Reading a nanobody interface through its mutants

The starting design is a 126-residue nanobody modelled against a toluene ABC transporter substrate-binding protein. Its CDR1 and CDR2 loops sit on an arginine-bearing helical patch, while its long CDR3 reaches across to neighboring helix and strand surfaces. The structures and outcomes here are all computed predictions, untested by experiment.

Target sequence: MKKFIVCLILNFLSLSAYSTANDNNAGVDSYVNQLIKNGLEVFNDQNLTQDGKIAKSKMLILANLDLDWMAKFTLGVYRRTLTPEQIKQFTEVYGNYVSTVYADLVKNYHGQQPKVEQVRILDKGEFMVEMLIGTAKVNYLVRQKDASDNSSFKVSDVITEGVSMISSQQSEFMNILSNSGFDTLIDELVKKS

Starting nanobody: QVQLQESGGGLVQAGGSLRLSCAASGRTISDYDMGWYRQAPGKEREFVATISLEGDTYYADSVKGRFTISRDNAKNTVYLQMNSLKPEDTAVYYCAATNGGLGGGFRFSPVYKPYWGQGTQVTVSS

Co-folded model of the target and the binder:
């Protein structure tokens, strides 16, 4: 959990404006470059306090992470057994949790210069953006929500040194659901928000 | 620990149909999102279809309208009905199981640790 927190901030700060020479991925390349630019503008803004940087980082997270889809992913097998109202409640709580906790990571920014190394096409509208931030390998799962809309890209996962954020959350949340139940999971995420 | 075994492949003429089966053992498929992927000679493995544990289905554009994925949790089996087959559908077809997410080819990435079957050959002659 704490390692993912640090790397989430670094991922939003990914610097490389460099598309590779291949233009087959122009839409996703443009999206990622703009995401990097927006993150760096917040983190390097000398006119913002730390609290101001945290607030703007939260806005970037809410705008760019596919939090509803990620919430459903993290419920794993419990997507089948929870009621639609429970899933709705969890999705709202999860979004607040992720945006609040990970926006705080702005405190760990130290001017790191991330480099996009490769964009791999996994399927139509699904991309793995492979990056280095210092020596750390960090990948974004980026999905295009509407194949006809180049503005519909969202980040759906962050993978740090081969460890998926949403897979790790799924394991943690399913453990809580199994041992303690749904209301306990909600309470724990609310406390951490 | 889930083990997957595909069957139903073979040689078929263009325009024909095949039904692939994927029998699972060791674990129940009711706990997994299931999918079919394929790999043609000299090409990367590509997404064909997935079915979530809730029953929601997702298809690659190249097969949409022609292929249908389904699951029978009681028989611990996933199916791929392939209609209107074309020579470009020639490939080894793999069944896959993952703990999760909705649709898409990202599950092919090792980071999500999918379980794979051994594959079954489908050959579509012109």
């Amino acid at each position: 959990m704490k390692k993912f927190i640090v790397c989430l901030i670094l991922n939003f700060l990914s610097l490389s404006a460099y598309s590779t020479a291949n233009d087959n991925n122009a839409g996703v390349d443009s999206y990622v470059n703009q995401l990097i630019k927006n993150g760096l503008e917040v983190f390097n803004d000398q006119n913002l306090t730390q609290d101001g940087k945290i607030a703007k980082s939260k806005m970037l997270i809410l705008a760019n992470l596919d939090l509803d889809w990620m919430a459903k992913f993290t419920l794993g097998v419990y997507r089948r057994t929870l009621t639609p109202e429970q899933i709705k409640q969890f999705t709202e709580v999860y979004g607040n949790y992720v945006s609040t906790v990970y926006a705080d990571l702005v405190k760990n920014y130290h001017g790191q210069q991330p480099k996009v190394e490769q964009v791999r096409i996994l399927d139509k509208g699904e991309f793995m953006v492979e990056m280095l931030i210092g020596t750390a390998k960090v990948n974004y799962l980026v999905r295009q929500k509407d194949a006809s809309d180049n503005s519909s890209f969202k980040v759906s996962d962050v993978i740090t040194e081969g460890v998926s954020m949403i897979s790790s959350q799924q394991s943690e949340f399913m453990n809580i659901l199994s041992n303690s139940g749904f209301d306990t999971l909600i309470d724990e995420l609310v406390k951490k928000s | 620990q889930v083990q997957l075994q595909e069957s139903g492949g073979g040689l078929v003429q263009a325009g024909g149909s095949l039904r692939l089966s994927c029998a699972a053992s060791g674990r129940t498929i009711s706990d997994y999102d299931m999918g079919w992927y394929r790999q043609a000679p000299g090409k990367e493995r590509e997404f064909v279809a997935t079915i979530s544990l809730e029953g929601d289905t997702y298809y690659a554009d190249s097969v949409k309208g022609r292929f249908t994925i389904s699951r029978d949790n009681a028989k611990n089996t996933v199916y791929l009905q392939m209609n209107s087959l074309k020579p470009e559908d020639t490939a080894v077809y793999y069944c896959a199981a993952t703990n999760g997410g909705l649709g898409g080819g990202f599950r092919f990435s090792p980071v999500y640790k999918p379980y794979w079957g051994q594959g079954t050959q489908v050959t579509v002659s012109s």

Numbering is sequential along each chain, with no antibody scheme. The binder's D33 and E54 form salt bridges with target R79, and its D31 pairs with target R80 while resting on V77. Binder L53 lies against both arginines. In CDR3, the backbone of N99 hydrogen-bonds to target Q170, V111 touches target I159, and Y112 sits against target F73 and I166 with a hydrogen bond to D157. Each mutant is made from the best design so far, called the parent, and compared with it.

The first mutant, D31I with S109V, is disfavored by the calculation. Isoleucine cannot keep the salt bridge to target R80, a plausible cost, while binder S109 has no stable contact to lose. The mutant cannot be placed reliably, so its new contacts are unknown.

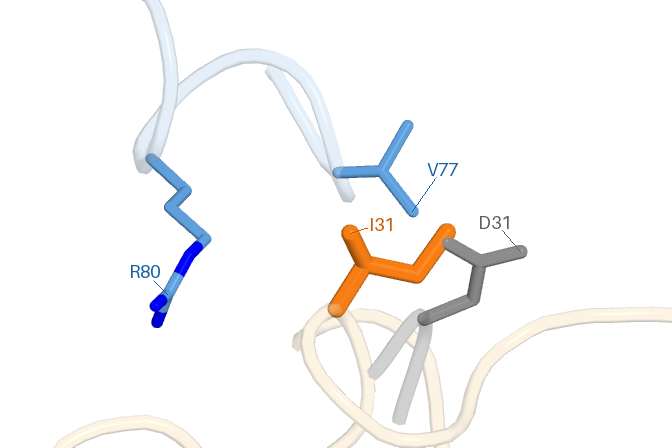
D31I beside target V77 and R80, with the old side chain in gray, the new one in orange and target residues in blue. Here and below, any dashes link polar atoms that lie close in one sampled model; the description keeps to bonds found in a majority of the models.

Combining L53W with V111I is predicted to weaken binding greatly. Both mutations enlarge side chains that already touch the target, the leucine at R79 and R80 and the valine at I159. Crowding is possible, but there is no dependable structure to confirm it.

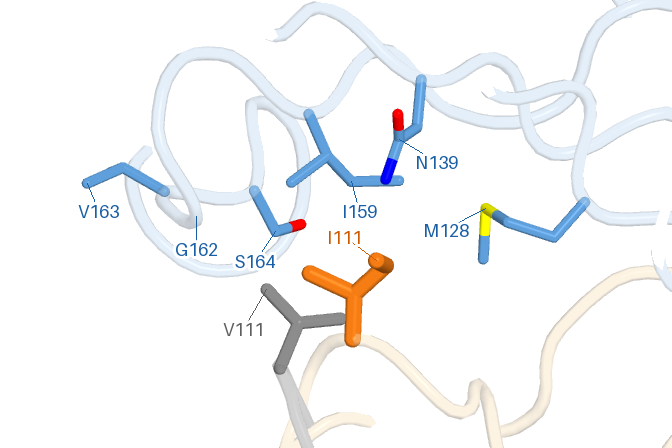
V111I laid onto the parent's pose, near target M128, I159 and S164.

L53I with E54R is also strongly disfavored, and its placement is uncertain. Isoleucine moves the branch of residue 53 closer to the backbone. The likelier problem is the charge reversal, which turns the acidic partner of target R79 into a side chain that should repel it.

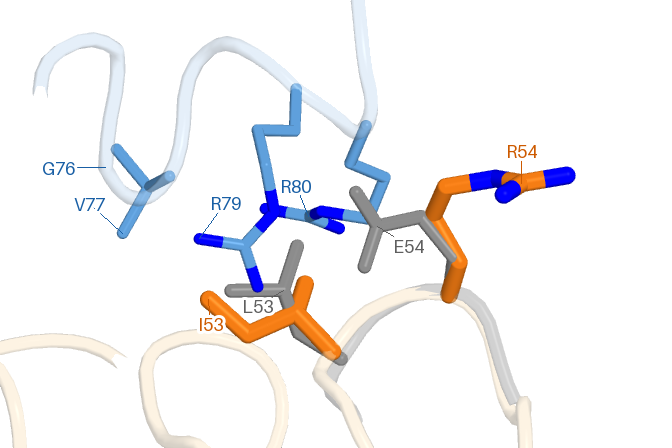
E54R and L53I laid onto the parent's pose, beside target R79 and R80.

For E54D with V111I, the calculation predicts much weaker binding. Aspartate keeps the charge but may be too short to reach target R79, and isoleucine adds bulk at target I159. Without a trustworthy pose, neither explanation can be checked, but chemically conservative mutations can evidently be costly.

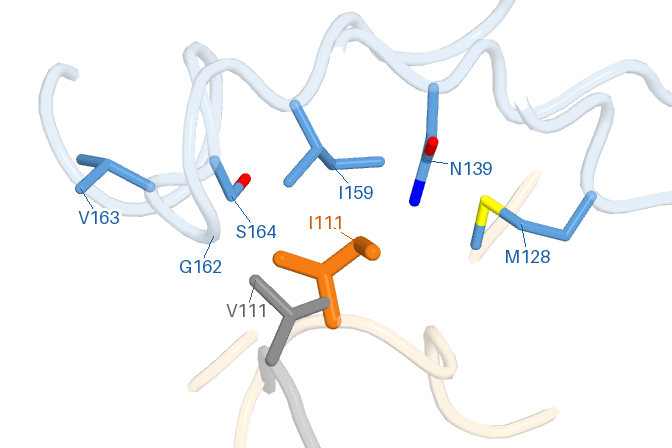
V111I overlaid on the parent's pose, with target I159, G162, V163 and S164.

M34V with S109I is predicted to strengthen binding. Where serine had no lasting contact, I109 leans on target W69, and covering part of that aromatic ring may explain the gain. Binder residue 34 has no consistent target contact before or after, though it could act indirectly through CDR1. Both mutations are carried forward.

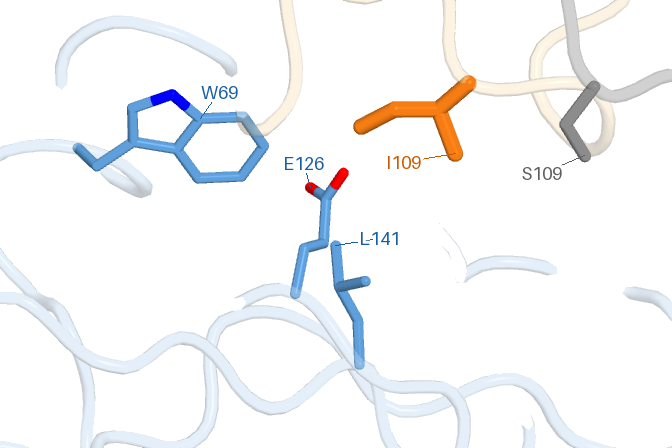
S109I near target W69, E126 and L141, with the old binder laid onto the new pose.

On this new parent, L53W with F108T is heavily disfavored. The tryptophan still lies against target R79 and R80 and adds a backbone hydrogen bond to R80, while T108, replacing a phenylalanine with no regular contact, only grazes target L122. But the nanobody shifts, separating its E54 from target R79, its G104 from target E126 and its I109 from target W69. Those losses appear to outweigh the new bond.

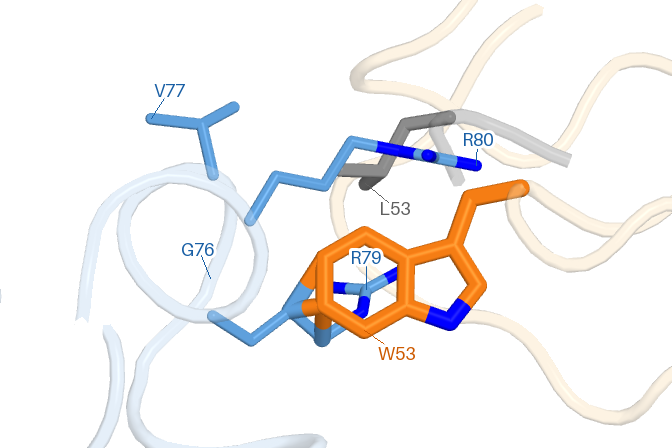
L53W beside target G76, V77, R79 and R80.

Pairing D31N with L53W is predicted to weaken binding sharply. Asparagine has roughly the shape of aspartate but lacks the charge that pairs with target R80, and tryptophan puts a large ring beside the same arginine. No reliable pose emerges to show which matters more.

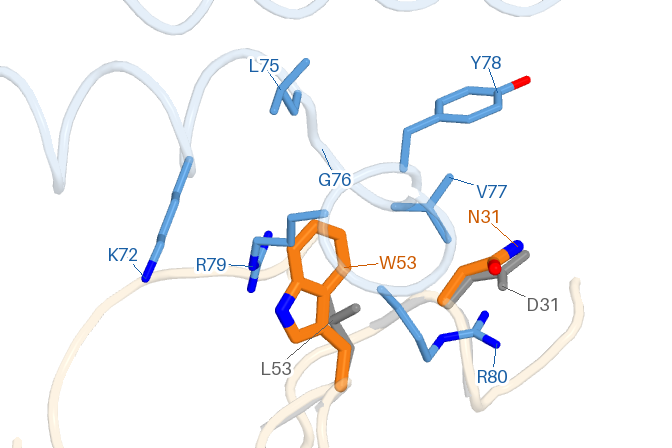
L53W and D31N laid onto the parent's pose, around target V77, R79 and R80.

The calculation strongly disfavors N99S with Y112P and leaves the binding mode unresolved. Serine could in principle keep the backbone bond to target Q170, so suspicion falls on the proline. It removes both the aromatic ring that covers target F73 and I166 and the hydroxyl suited to bonding with D157, and it constrains the loop.

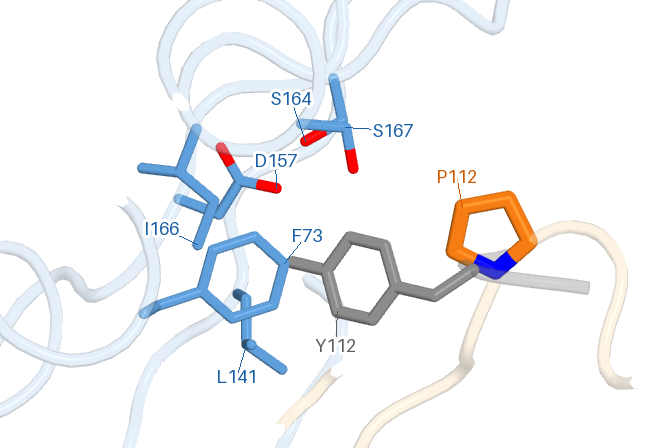
Y112P laid onto the parent's pose, among target F73, L141, D157 and I166.

D31Y with L102I is predicted to weaken binding. Y31 stays against target V77 but gives up the salt bridge to R80. Binder residue 102, previously in light contact with target W69 and R143, now only brushes W69. CDR3 gains contacts with target D123, L141 and S164, but loses G104's bond to target E126 and I109's contact with target W69, apparently a poor exchange.

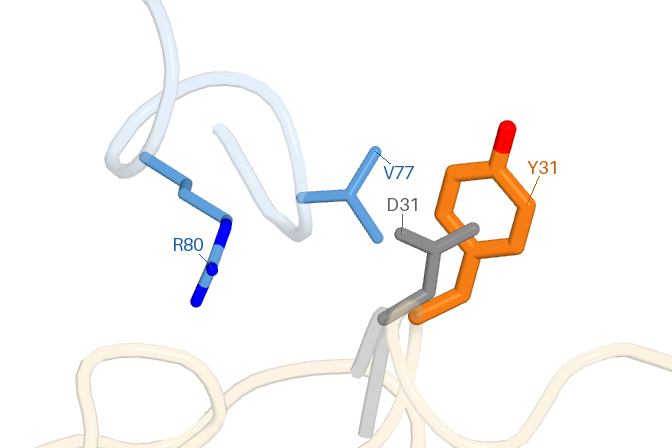
D31Y beside target V77 and R80.

L53W with G103P is disfavored by a wide margin. W53 again adds a backbone bond to target R80, and P103 settles against target W69 and L141, where glycine only skimmed E126 and R143. Meanwhile, binder I109 leaves target W69 and binder Y112 leaves target F73 and I166, suggesting that the new packing disrupts more useful contacts.

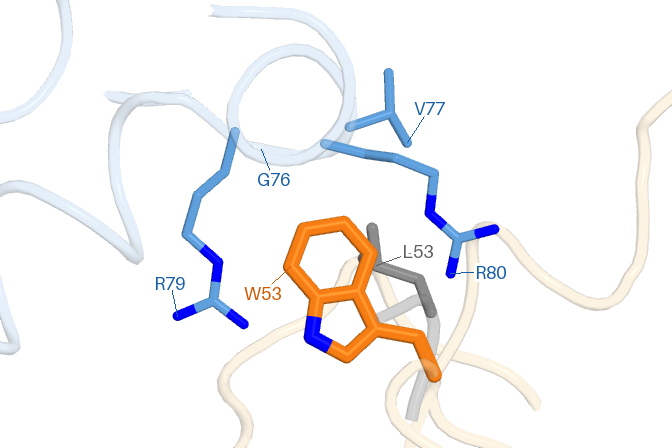
L53W with target R79 and R80 and their neighbors G76 and V77.

Weaker binding is predicted for N99Y with G103S. Y99 retains the backbone bond to target Q170 and reaches M174, while S103 replaces glycine's glancing contacts with a hydrogen bond to target D123. These look like gains, so the contacts do not explain the result.

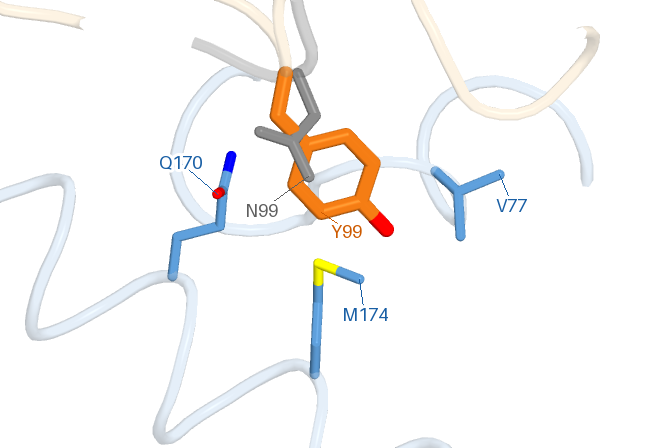
N99Y among target V77, Q170 and M174.

L53G with G104Y is favored by the calculation. Y104 keeps glycine's backbone bond to target E126, lays its ring against G125, E126 and R143, and hydrogen-bonds to the backbone of Q144. G53 hardly reaches target R80, but removing the leucine may give that arginine room: it now pairs with binder D33 and E54 instead of D31. Binder Y32 also meets target V77, while I109 loses target W69. This mutant becomes the parent, with credit that cannot be divided between its mutations.

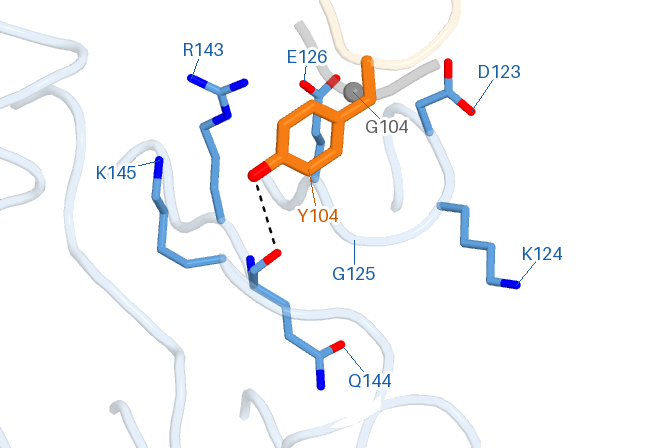
G104Y beside target G125, E126, R143 and Q144.

N99D with Y104G is predicted to weaken binding substantially, and yields no reliable pose. Glycine removes the side chain that engages target R143 and Q144, this time without binder L53 holding the arginine patch. Aspartate also brings a charge near target Q170, which may add to the penalty.

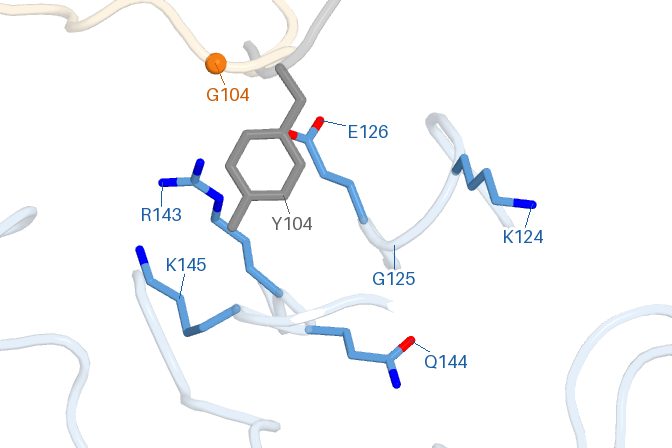
Y104G with target G125, E126, R143 and Q144.

The calculation favors D31Y with Y104Q. Q104 preserves the backbone bond to target E126, the bond to Q144 and the contact with R143, and adds hydrogen bonds to E126 and the backbone of G125. A flexible amide that both donates and accepts hydrogen bonds seems well suited to this polar site. Y31 keeps aspartate's contact with target V77 and backbone bond to R80, and extends to T81. Unlike in its earlier appearance, D31Y has no salt bridge to sacrifice. Binder N99 also picks up target G76 and V77, and binder R107 bonds to target D123. Both mutations pass into the parent.

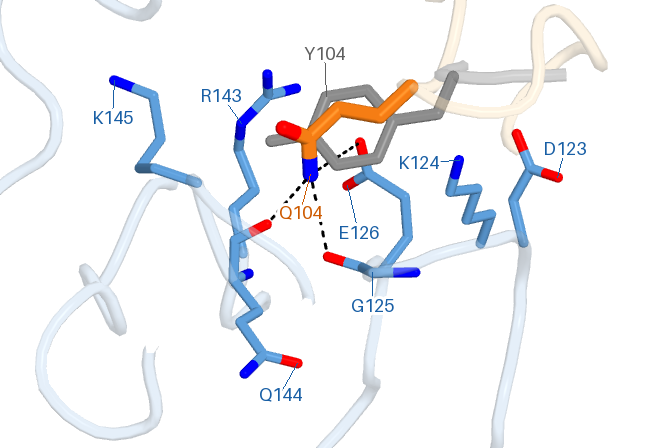
Y104Q among target G125, E126, R143 and Q144.

Together, G53L and Q104G are strongly disfavored. Leucine returns to target R79 and R80, but G104 retains only a faint contact with target E126. The nanobody moves, and CDR1 loses Y31's backbone bond and D33's salt bridge to target R80, along with Y32's contact with target V77. Restoring the leucine apparently cannot make up for these losses.

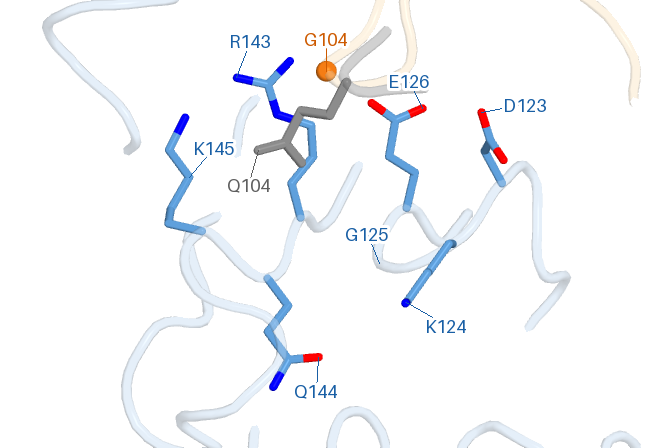
Q104G beside target G125, E126, R143 and Q144.

G101D with Q104G is predicted to weaken binding severely. Binder residue 101 goes from brushing target F73 to brushing W69, F73 and R79, without forming a salt bridge. Glutamine's hydrogen bonds disappear, as do those from binder N99 to target V77 and binder G105 to target D123, and Y31 leaves target T81. New contacts, including a salt bridge from binder R107 to target D123, seem too little to compensate.

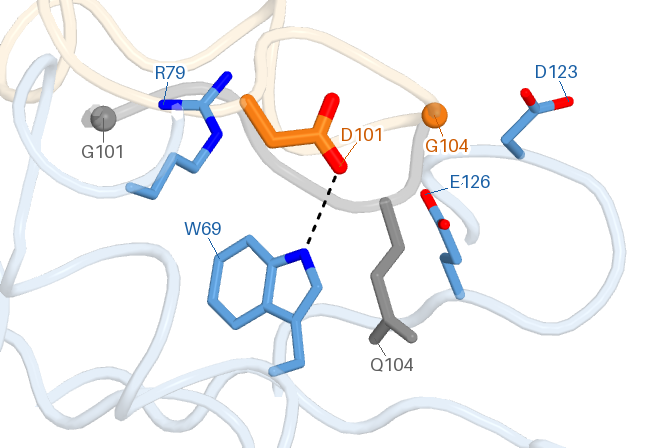
Q104G and G101D near target W69, R79, D123 and E126, with the old binder laid onto the new pose.

The best design overall therefore carries D31Y, M34V, L53G, G104Q and S109I. It is strongly favored over the start, and its interface is modelled with confidence.

Final nanobody: QVQLQESGGGLVQAGGSLRLSCAASGRTISYYDVGWYRQAPGKEREFVATISGEGDTYYADSVKGRFTISRDNAKNTVYLQMNSLKPEDTAVYYCAATNGGLGQGFRFIPVYKPYWGQGTQVTVSS

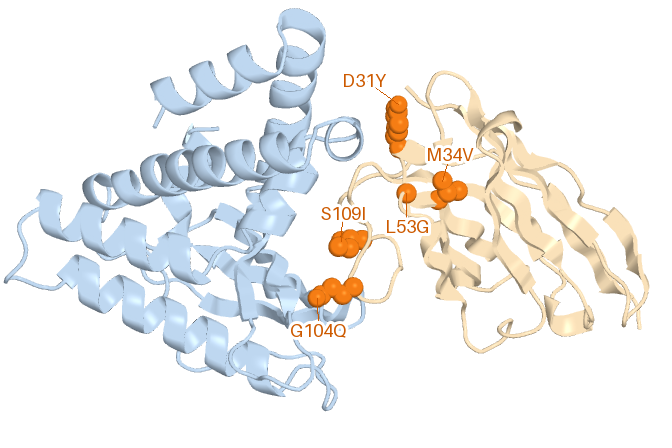
The whole final complex, with the target in pale blue, the binder in pale orange and side chains that differ from the start as orange spheres.

The predictions favor a binder that meets target R79 and R80 with acids, namely D33 and E54, while Y31 and Y32 cover target V77. Glycine at binder position 53 is favored in the company of a substantial side chain at 104, and tyrosine at 31 appears acceptable once other acids pair with target R80. Every mutant with tryptophan at 53, or with E54 shortened or reversed in charge, is strongly disfavored, although each carries a second mutation.

In CDR3, the predictions favor a hydrogen-bonding side chain at 104, glutamine in the best design, facing target G125, E126, R143 and Q144, with the backbone of binder residues 105 to 107 bonded to target D123. They also favor keeping N99 between target V77 and Q170, the compact V111 on target I159, and the aromatic Y112 among target W69, F73, L141 and I166, bonded to D157. I109 is retained, though its contact with target W69 does not persist. The changes to avoid, on this modelled evidence, are cutting 104 back to glycine, putting proline at 112, and adding local contacts at the expense of established ones.